# Fitting a minibinder to a DUF4258 domain

The site on this DUF4258 domain-containing protein from Paenibacillus posed a mixed chemical problem. Leucines and phenylalanines lay among lysines and aspartates, beside a proline-rich loop with exposed backbone. A binder had to cover the greasy surface without stranding the polar groups around it. The structures and binding effects described here were all predicted by computation, and none was measured.

Target sequence: MSRPQPLDQETLFKLVKALTRKGFYTLTTHAEKRMEERNFTRDEIEYILLHPSIVIGTPRYDNEYKTYKYRIQGEETERSIVITIDFDDLMLIITVI

Starting binder, a 68-residue minibinder: NDKEIVERAEELLKEAESEEDLRAIVEYSGEAAKRNPDVEQQLRVFAMIYLSAPMLKIFNKLLKEYVQ

Structure prediction before any mutation:
Amino acid sequence: MSRPQPLDQETLFKLVKALTRKGFYTLTTHAEKRMEERNFTRDEIEYILLHPSIVIGTPRYDNEYKTYKYRIQGEETERSIVITIDFDDLMLIITVI
Amino acid sequence: NDKEIVERAEELLKEAESEEDLRAIVEYSGEAAKRNPDVEQQLRVFAMIYLSAPMLKIFNKLLKEYVQ
């Protein structure tokens, strides 16, 4: 099996914060729909990305994106987001929970 | 070993200022990245963390060419 292991939490959070500060992320159409359904704002998304608390569950490899999906809960909130890191160098926000 | 290669490559990526620097990093770490997908992933992660957008595009192109 030639795929990597999922990133550990420390490495993942360092990367997520760096990409967020650079503006290197985009939302899927699905994520935008879920934001509206859940009254999630762009500011709340950035808050979670800059203040991640814990990875929920075990990261799963997604064959469509060819990388792992990570569910990240923010500090001081029950809200979480699911992201993946594209090998072409953007973070993709797949959904909000 | 692969851990040492990744640690050195991270330090080099922090200080990289030119395409020449990026080529040197790929030359240094590319064989490890080719045989070990965890090394390739870590190199891409550190490049995303430390490099400007133009430098990142160059690095990713060089690394893809090397490992493919």

In the starting model, the binder's third helix supplied most of the interface. Its Pro37, Asp38 and Gln41 met the target's N-terminal loop, while Val45, Met48 and Ile49 covered a hydrophobic patch around target Leu15. Backbone groups at the end of this helix accepted hydrogen bonds from target Lys22, and the fourth helix reached target Phe24 and Asp88. Each candidate was built from the best design so far and compared with it. Mutations always refer to the binder.

## Along the third helix

M48E/Y50Q/L51D/A53W, around the end of the binder's third helix, was predicted to strongly disfavor binding. Glu48 made a salt bridge with target Lys22 but gave up methionine's contact with target Ile85. Gln50, Asp51 and Trp53 lost their predecessors' links to target Lys14, Lys22 and Phe24, respectively, and binder Glu10 and Ile49 also lost contacts. The new salt bridge apparently could not offset all this, though no single mutation could be blamed. The starting design was retained.

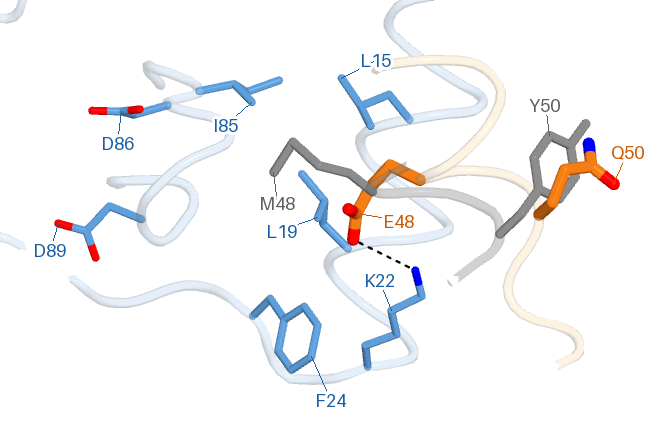
M48E and Y50Q near target Leu15, Leu19, Lys22 and Ile85, with old side chains in gray, new ones in orange and target residues in blue. Here and below, any dashes link polar atoms that lie close in one sampled model; the text goes by what most predictions agree on, which may be fewer bonds.

In predicted binding, the P37Q/Y50E/L56N/N60V candidate was severely impaired. Binder Pro37 had rested against target Ser2, Arg3 and Pro4, and Tyr50 had hydrogen-bonded to target Lys14. On the fourth helix, Asn60 had only brushed target Phe87, and Leu56 had no regular partner. The mutant could not be placed reliably on the target, so its contacts could not be read, and it was set aside.

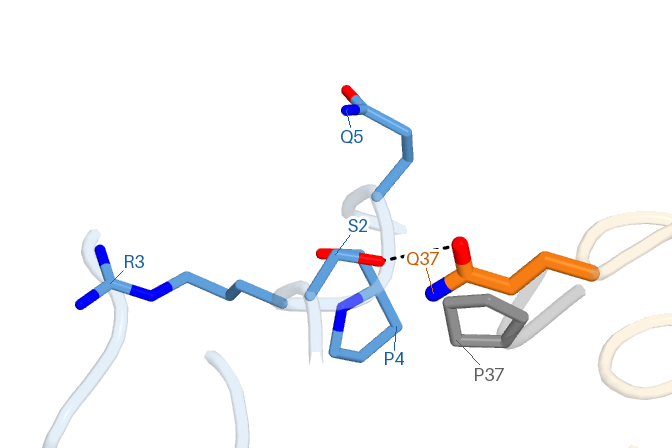
P37Q beside target Ser2, Arg3, Pro4 and Gln5.

Once P37Q was introduced alone, the modelled interaction weakened sharply. Glutamine hydrogen-bonded to the backbone of target Ser2 but lost the close fit that proline had made along Ser2, Arg3 and Pro4. A rigid ring probably suited this loop better than a flexible chain, and proline also sits well near the start of a helix. This mutation could account for much of the preceding result, and Pro37 stayed.

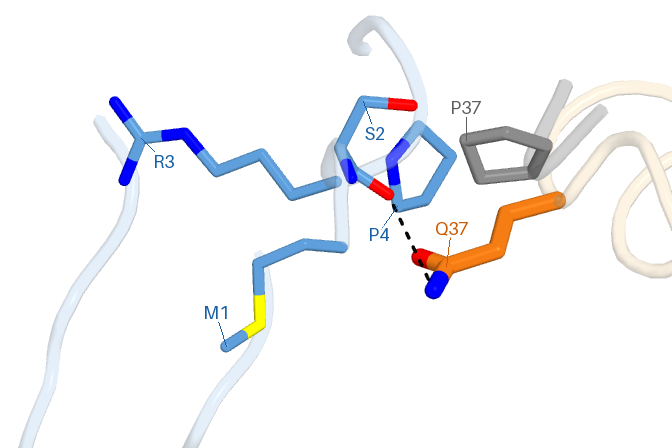
P37Q with target Met1, Ser2, Arg3 and Pro4.

On the next prediction, Q41I/M48Y/L56V/N60H would make binding much weaker. Ile41 touched target Pro4 and Phe87, but lost Leu7 and could not repeat glutamine's hydrogen bond to the target Gln5 backbone. Tyr48 traded target Ile85 for Phe24 and a hydrogen bond to the Asp89 backbone, while Val56 and His60 made only glancing contacts. Binder Pro37 lost most of its hold on the loop, and Glu10 lost its salt bridge to target Lys14. The loosened loop was one plausible cause, and the candidate was dropped.

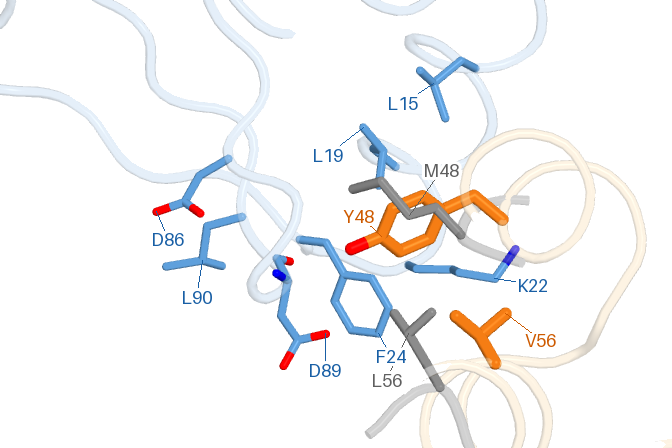
M48Y and L56V near target Leu15, Leu19, Lys22, Phe24 and Asp89.

D38H was worth a look because it greatly impaired predicted binding. Aspartate had lain against target Pro4 and hydrogen-bonded to the Gln5 backbone. Histidine touched Gln5 without that bond, and the neighboring binder Pro37 came away from the loop altogether. The short polar side chain seemed to hold the loop in position for its neighbor, so Asp38 was kept.

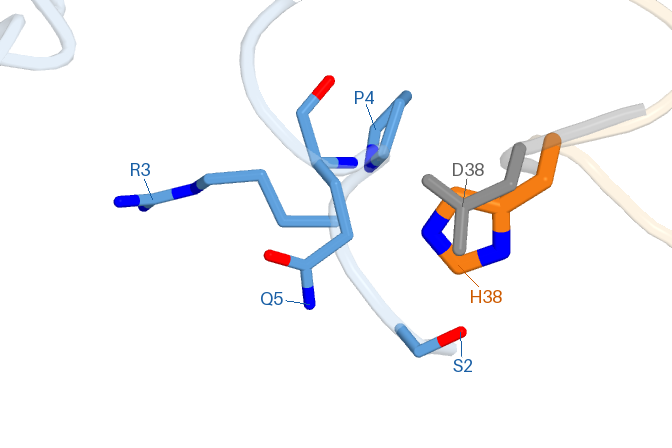
D38H next to target Ser2, Arg3, Pro4 and Gln5.

## The hydrophobic patch and its rim

Applied to the starting binder, I49T was predicted to be roughly neutral. The smaller, more polar threonine gave up isoleucine's contacts with target Lys14, Leu15 and Ala18 but kept the backbone hydrogen bond to Lys22. Elsewhere, binder Asn60 gained a hydrogen bond to target Asp88, and Ala53 left target Phe24. Either the changes balanced or the lost packing mattered little. The mutation was not adopted.

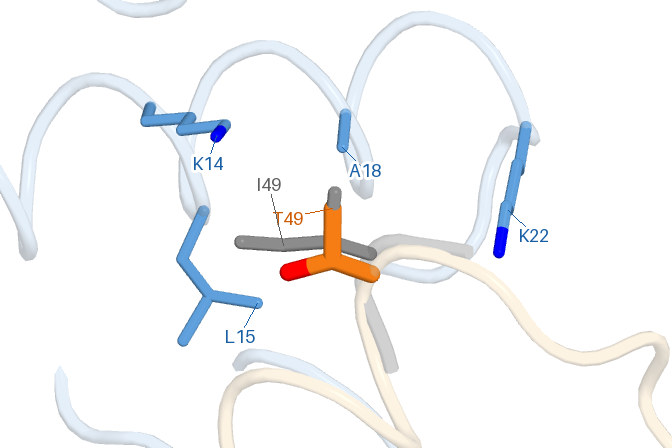
I49T facing target Lys14, Leu15, Ala18 and Lys22.

V45M, in the middle of the binding helix, was computed to disfavor binding. Methionine kept valine's contacts with target Leu7 and Leu15 and reached Thr11 as well, but binder Ala53 lost target Phe24. Valine may already have filled the available space, so that a longer chain shifted the helix. Val45 remained.

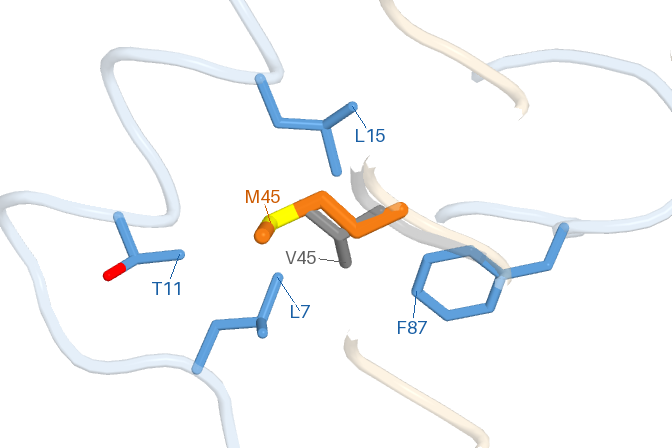
V45M among target Leu7, Thr11, Leu15 and Phe87.

Binding-wise, the D38N/M48L/L56R/V67L candidate was predicted to be impaired. Asn38 preserved the hydrogen bond to the target Gln5 backbone. Leu48 kept target Leu15 and found Phe87, but lost Leu19 and Ile85, perhaps because it lacked methionine's reach. Arg56 only skimmed target Asp88 and Asp89, and position 67 stayed clear of the interface. Binder Leu51 and Ala53 also let go of target Lys22 and Phe24. The cost could not be divided among these mutations, and none was carried forward.

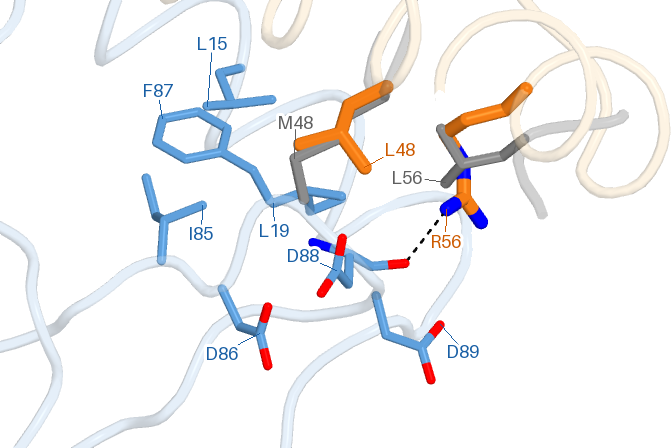
M48L and L56R near target Leu15, Leu19, Ile85, Phe87, Asp88 and Asp89.

With V45L/M48N/A53Y/L56N introduced, the predicted interaction became far weaker. No dependable arrangement of the complex emerged. Binder Val45 and Met48 had covered the target's leucines, and Ala53 had sat against target Phe24. Putting a short polar asparagine over that patch while enlarging nearby residues could have spoiled the fit, but there were no contacts to confirm it. The starting design still stood.

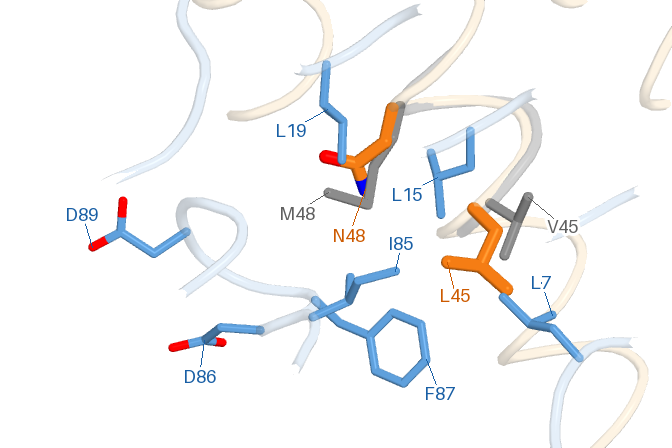
M48N and V45L by target Leu7, Leu15, Leu19, Ile85 and Phe87.

According to the model, N60Y on the fourth helix would make binding weaker. Tyrosine settled against target Phe87, which asparagine had only grazed. However, binder Met48 lost target Ile85, Tyr50 lost its hydrogen bond to target Lys14, and Ala53 lost target Phe24. The bulky ring seemed to gain its local contact by disturbing the wider fit, and it was rejected.

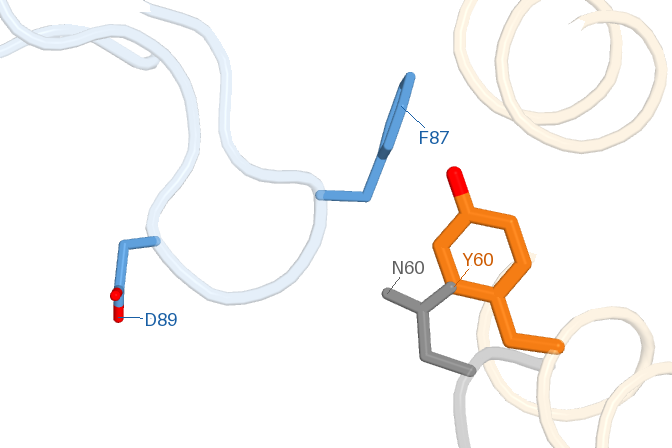
N60Y beside target Phe87 and Asp89.

## The face of the target helix

I49V merited a look because it lowered predicted binding. Valine touched target Lys14, Leu15 and Ala18 and kept the backbone bond to Lys22, just as isoleucine had. The contacts did not explain the decline, and neither did size alone, since the similarly small threonine had been tolerated. Valine was not kept.

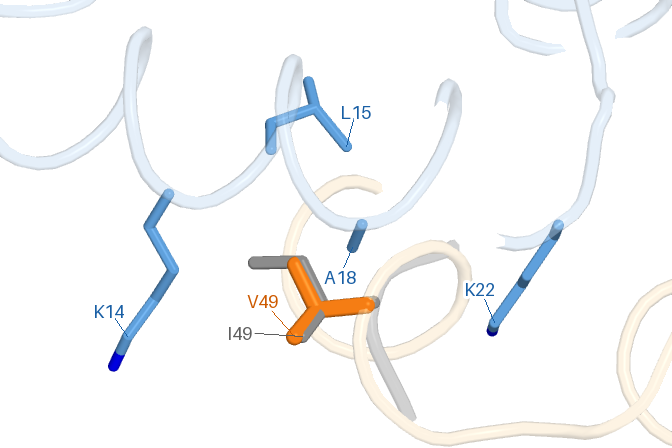
I49V against target Lys14, Leu15, Ala18 and Lys22.

In the same binder, I49Q was predicted to be beneficial. Glutamine retained the contacts with target Leu15 and Ala18 and the backbone bond to Lys22. Target Lys14 lost its links to binder residues 10, 49 and 50, and binder Ala53 left target Phe24, so the contacts offered no reason for the gain. One possibility was that glutamine, which favors helices more than isoleucine, valine or threonine do, steadied the end of this helix. This candidate became the best design so far.

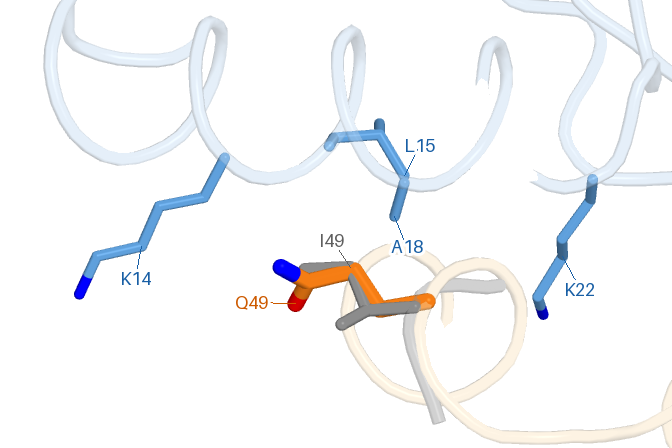
I49Q alongside target Lys14, Leu15, Ala18 and Lys22.

Q42M, added within the binding region of that design, was computed to favor binding. Glutamine had scarcely reached target Thr11, whereas methionine lay against it. A flexible nonpolar chain could cover the threonine's methyl group and so extend the hydrophobic interface. Although binder Gln49 lost target Leu15, the design carrying Q42M and I49Q took the lead.

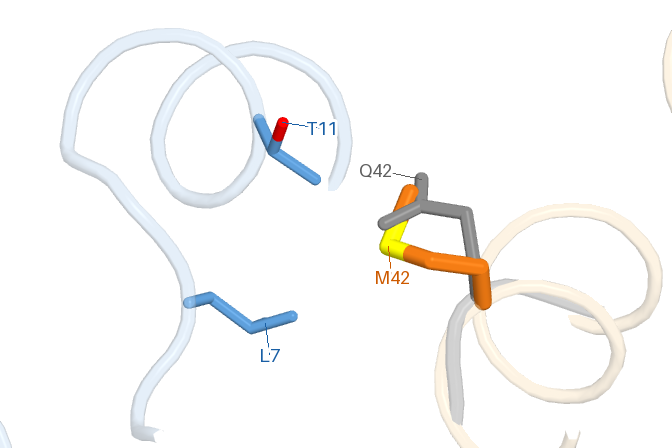
Q42M with target Leu7 and Thr11.

## The binder's loop and fourth helix

For predicted binding, the S52G candidate was essentially unchanged. Position 52 lay in the loop after the third helix, and neither serine nor glycine engaged the target in a lasting way. With no interaction to lose or gain, a neutral result was reasonable, and Ser52 stayed.

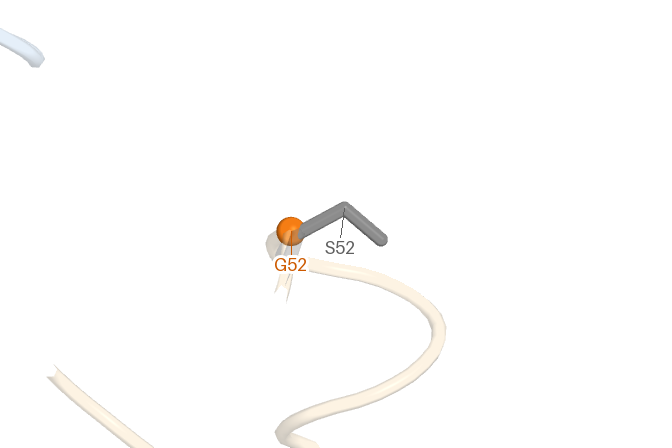
S52G, with no target residue close enough to be drawn.

Once L56A was introduced, the computed interaction weakened. In the best design so far, Leu56 lightly touched target Phe87, and alanine did not. So faint a contact was an incomplete explanation, and leucine may also have supported the binder's own fold. It was retained.

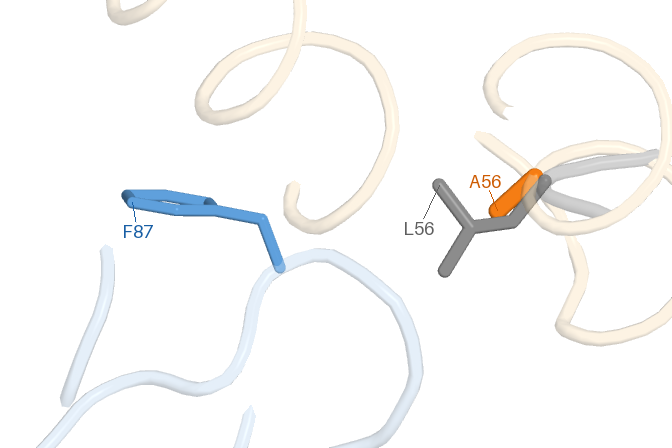
L56A near target Phe87.

On this model's prediction, K64F would make binding little different. Lysine had formed a salt bridge with target Asp88, and phenylalanine found no partner in its place. Exposed salt bridges often contribute little because water solvates both charges well, which may have been the case here. Lys64 was left in place.

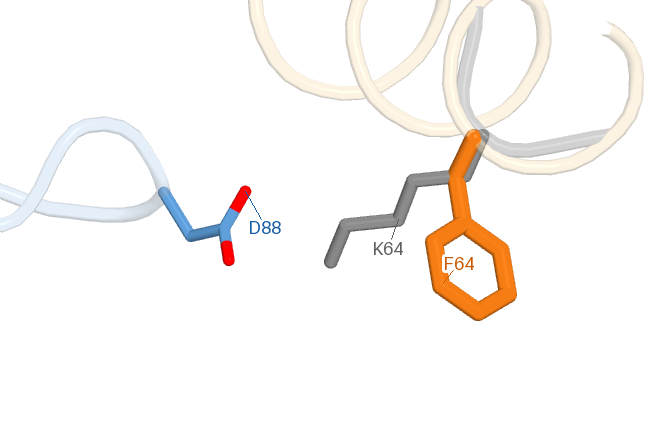
K64F opposite target Asp88.

## The two ends of the third helix

L13F/S18T/Q49I/L51G was worth a look because it improved predicted binding. The restored Ile49 again covered target Lys14, Leu15 and Ala18, while binder Glu10 and Tyr50 regained their salt bridge and hydrogen bond to Lys14. Gly51 kept the backbone bond to target Lys22, and glycine may have eased the turn out of the helix. Phe13 and Thr18 did not engage the target, so any effect of theirs was probably indirect. Since glutamine had earlier outperformed isoleucine, the gain could not simply be credited to the reversal. The whole set was carried forward, together with Q42M.

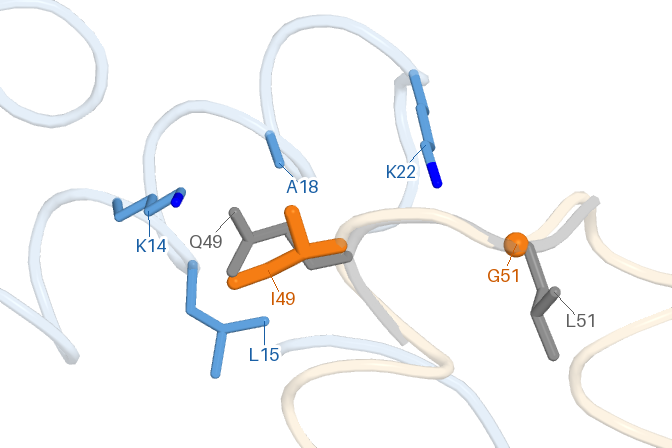
Q49I and L51G near target Lys14, Leu15, Ala18 and Lys22.

Applied to this updated binder, Q41L was predicted to be detrimental. Leucine touched target Pro4, Leu7 and Phe87 as glutamine had, but could not hydrogen-bond to the Gln5 backbone. Binder Asp38 lost its packing against target Gln5, Val45 left target Phe87, and Arg44 lost its salt bridge to target Asp88. Despite its greasy surroundings, this position appeared to need a polar tip, in keeping with the earlier candidate containing Q41I. Gln41 was kept.

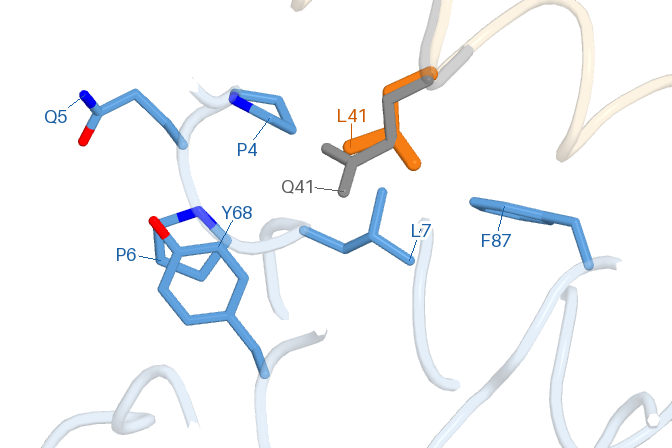
Q41L among target Pro4, Gln5, Leu7 and Phe87.

## The complete interface

The best design overall differed from the start by L13F/S18T/Q42M/L51G. It was predicted to bind far better than the starting binder, and its interface was modelled with confidence.

Final binder: NDKEIVERAEELFKEAETEEDLRAIVEYSGEAAKRNPDVEQMLRVFAMIYGSAPMLKIFNKLLKEYVQ

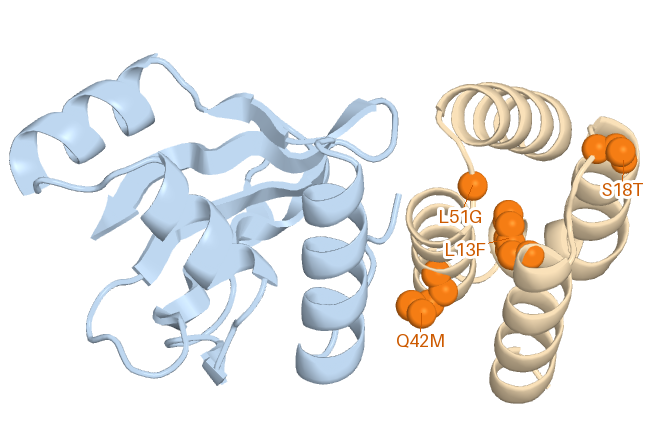
The whole final complex, with the target in pale blue, the binder in pale orange and the side chains that differ from the start as orange spheres.

At the target's N-terminal loop, the predictions favored a rigid proline at binder position 37, a short hydrogen-bonding side chain at 38 and glutamine at 41, the last two securing the target Gln5 backbone. Over the hydrophobic surface, they favored methionine at 42 against target Thr11 and a compact valine at 45. Binder Met48 spanned target Leu15, Leu19, Ile85, Phe87 and Leu90, and every candidate that replaced it fared worse, although it was never mutated alone.

Binder position 49 accepted isoleucine, glutamine or threonine, and its backbone joined those of residues 48 and 51 in holding target Lys22. Around the rim, the favored design paired Glu10 and Tyr50 with target Lys14, and Arg44, Asn60 and Lys64 with target Asp88, though the Lys64 salt bridge appeared dispensable.

The predictions argued against glutamine at binder position 37, histidine at 38, a purely nonpolar residue at 41, extra length at 45, valine at 49, alanine at 56 and tyrosine at 60. Overall, they favored covering the target's nonpolar patch with side chains that fitted the available space while preserving the hydrogen bonds to its loop backbone.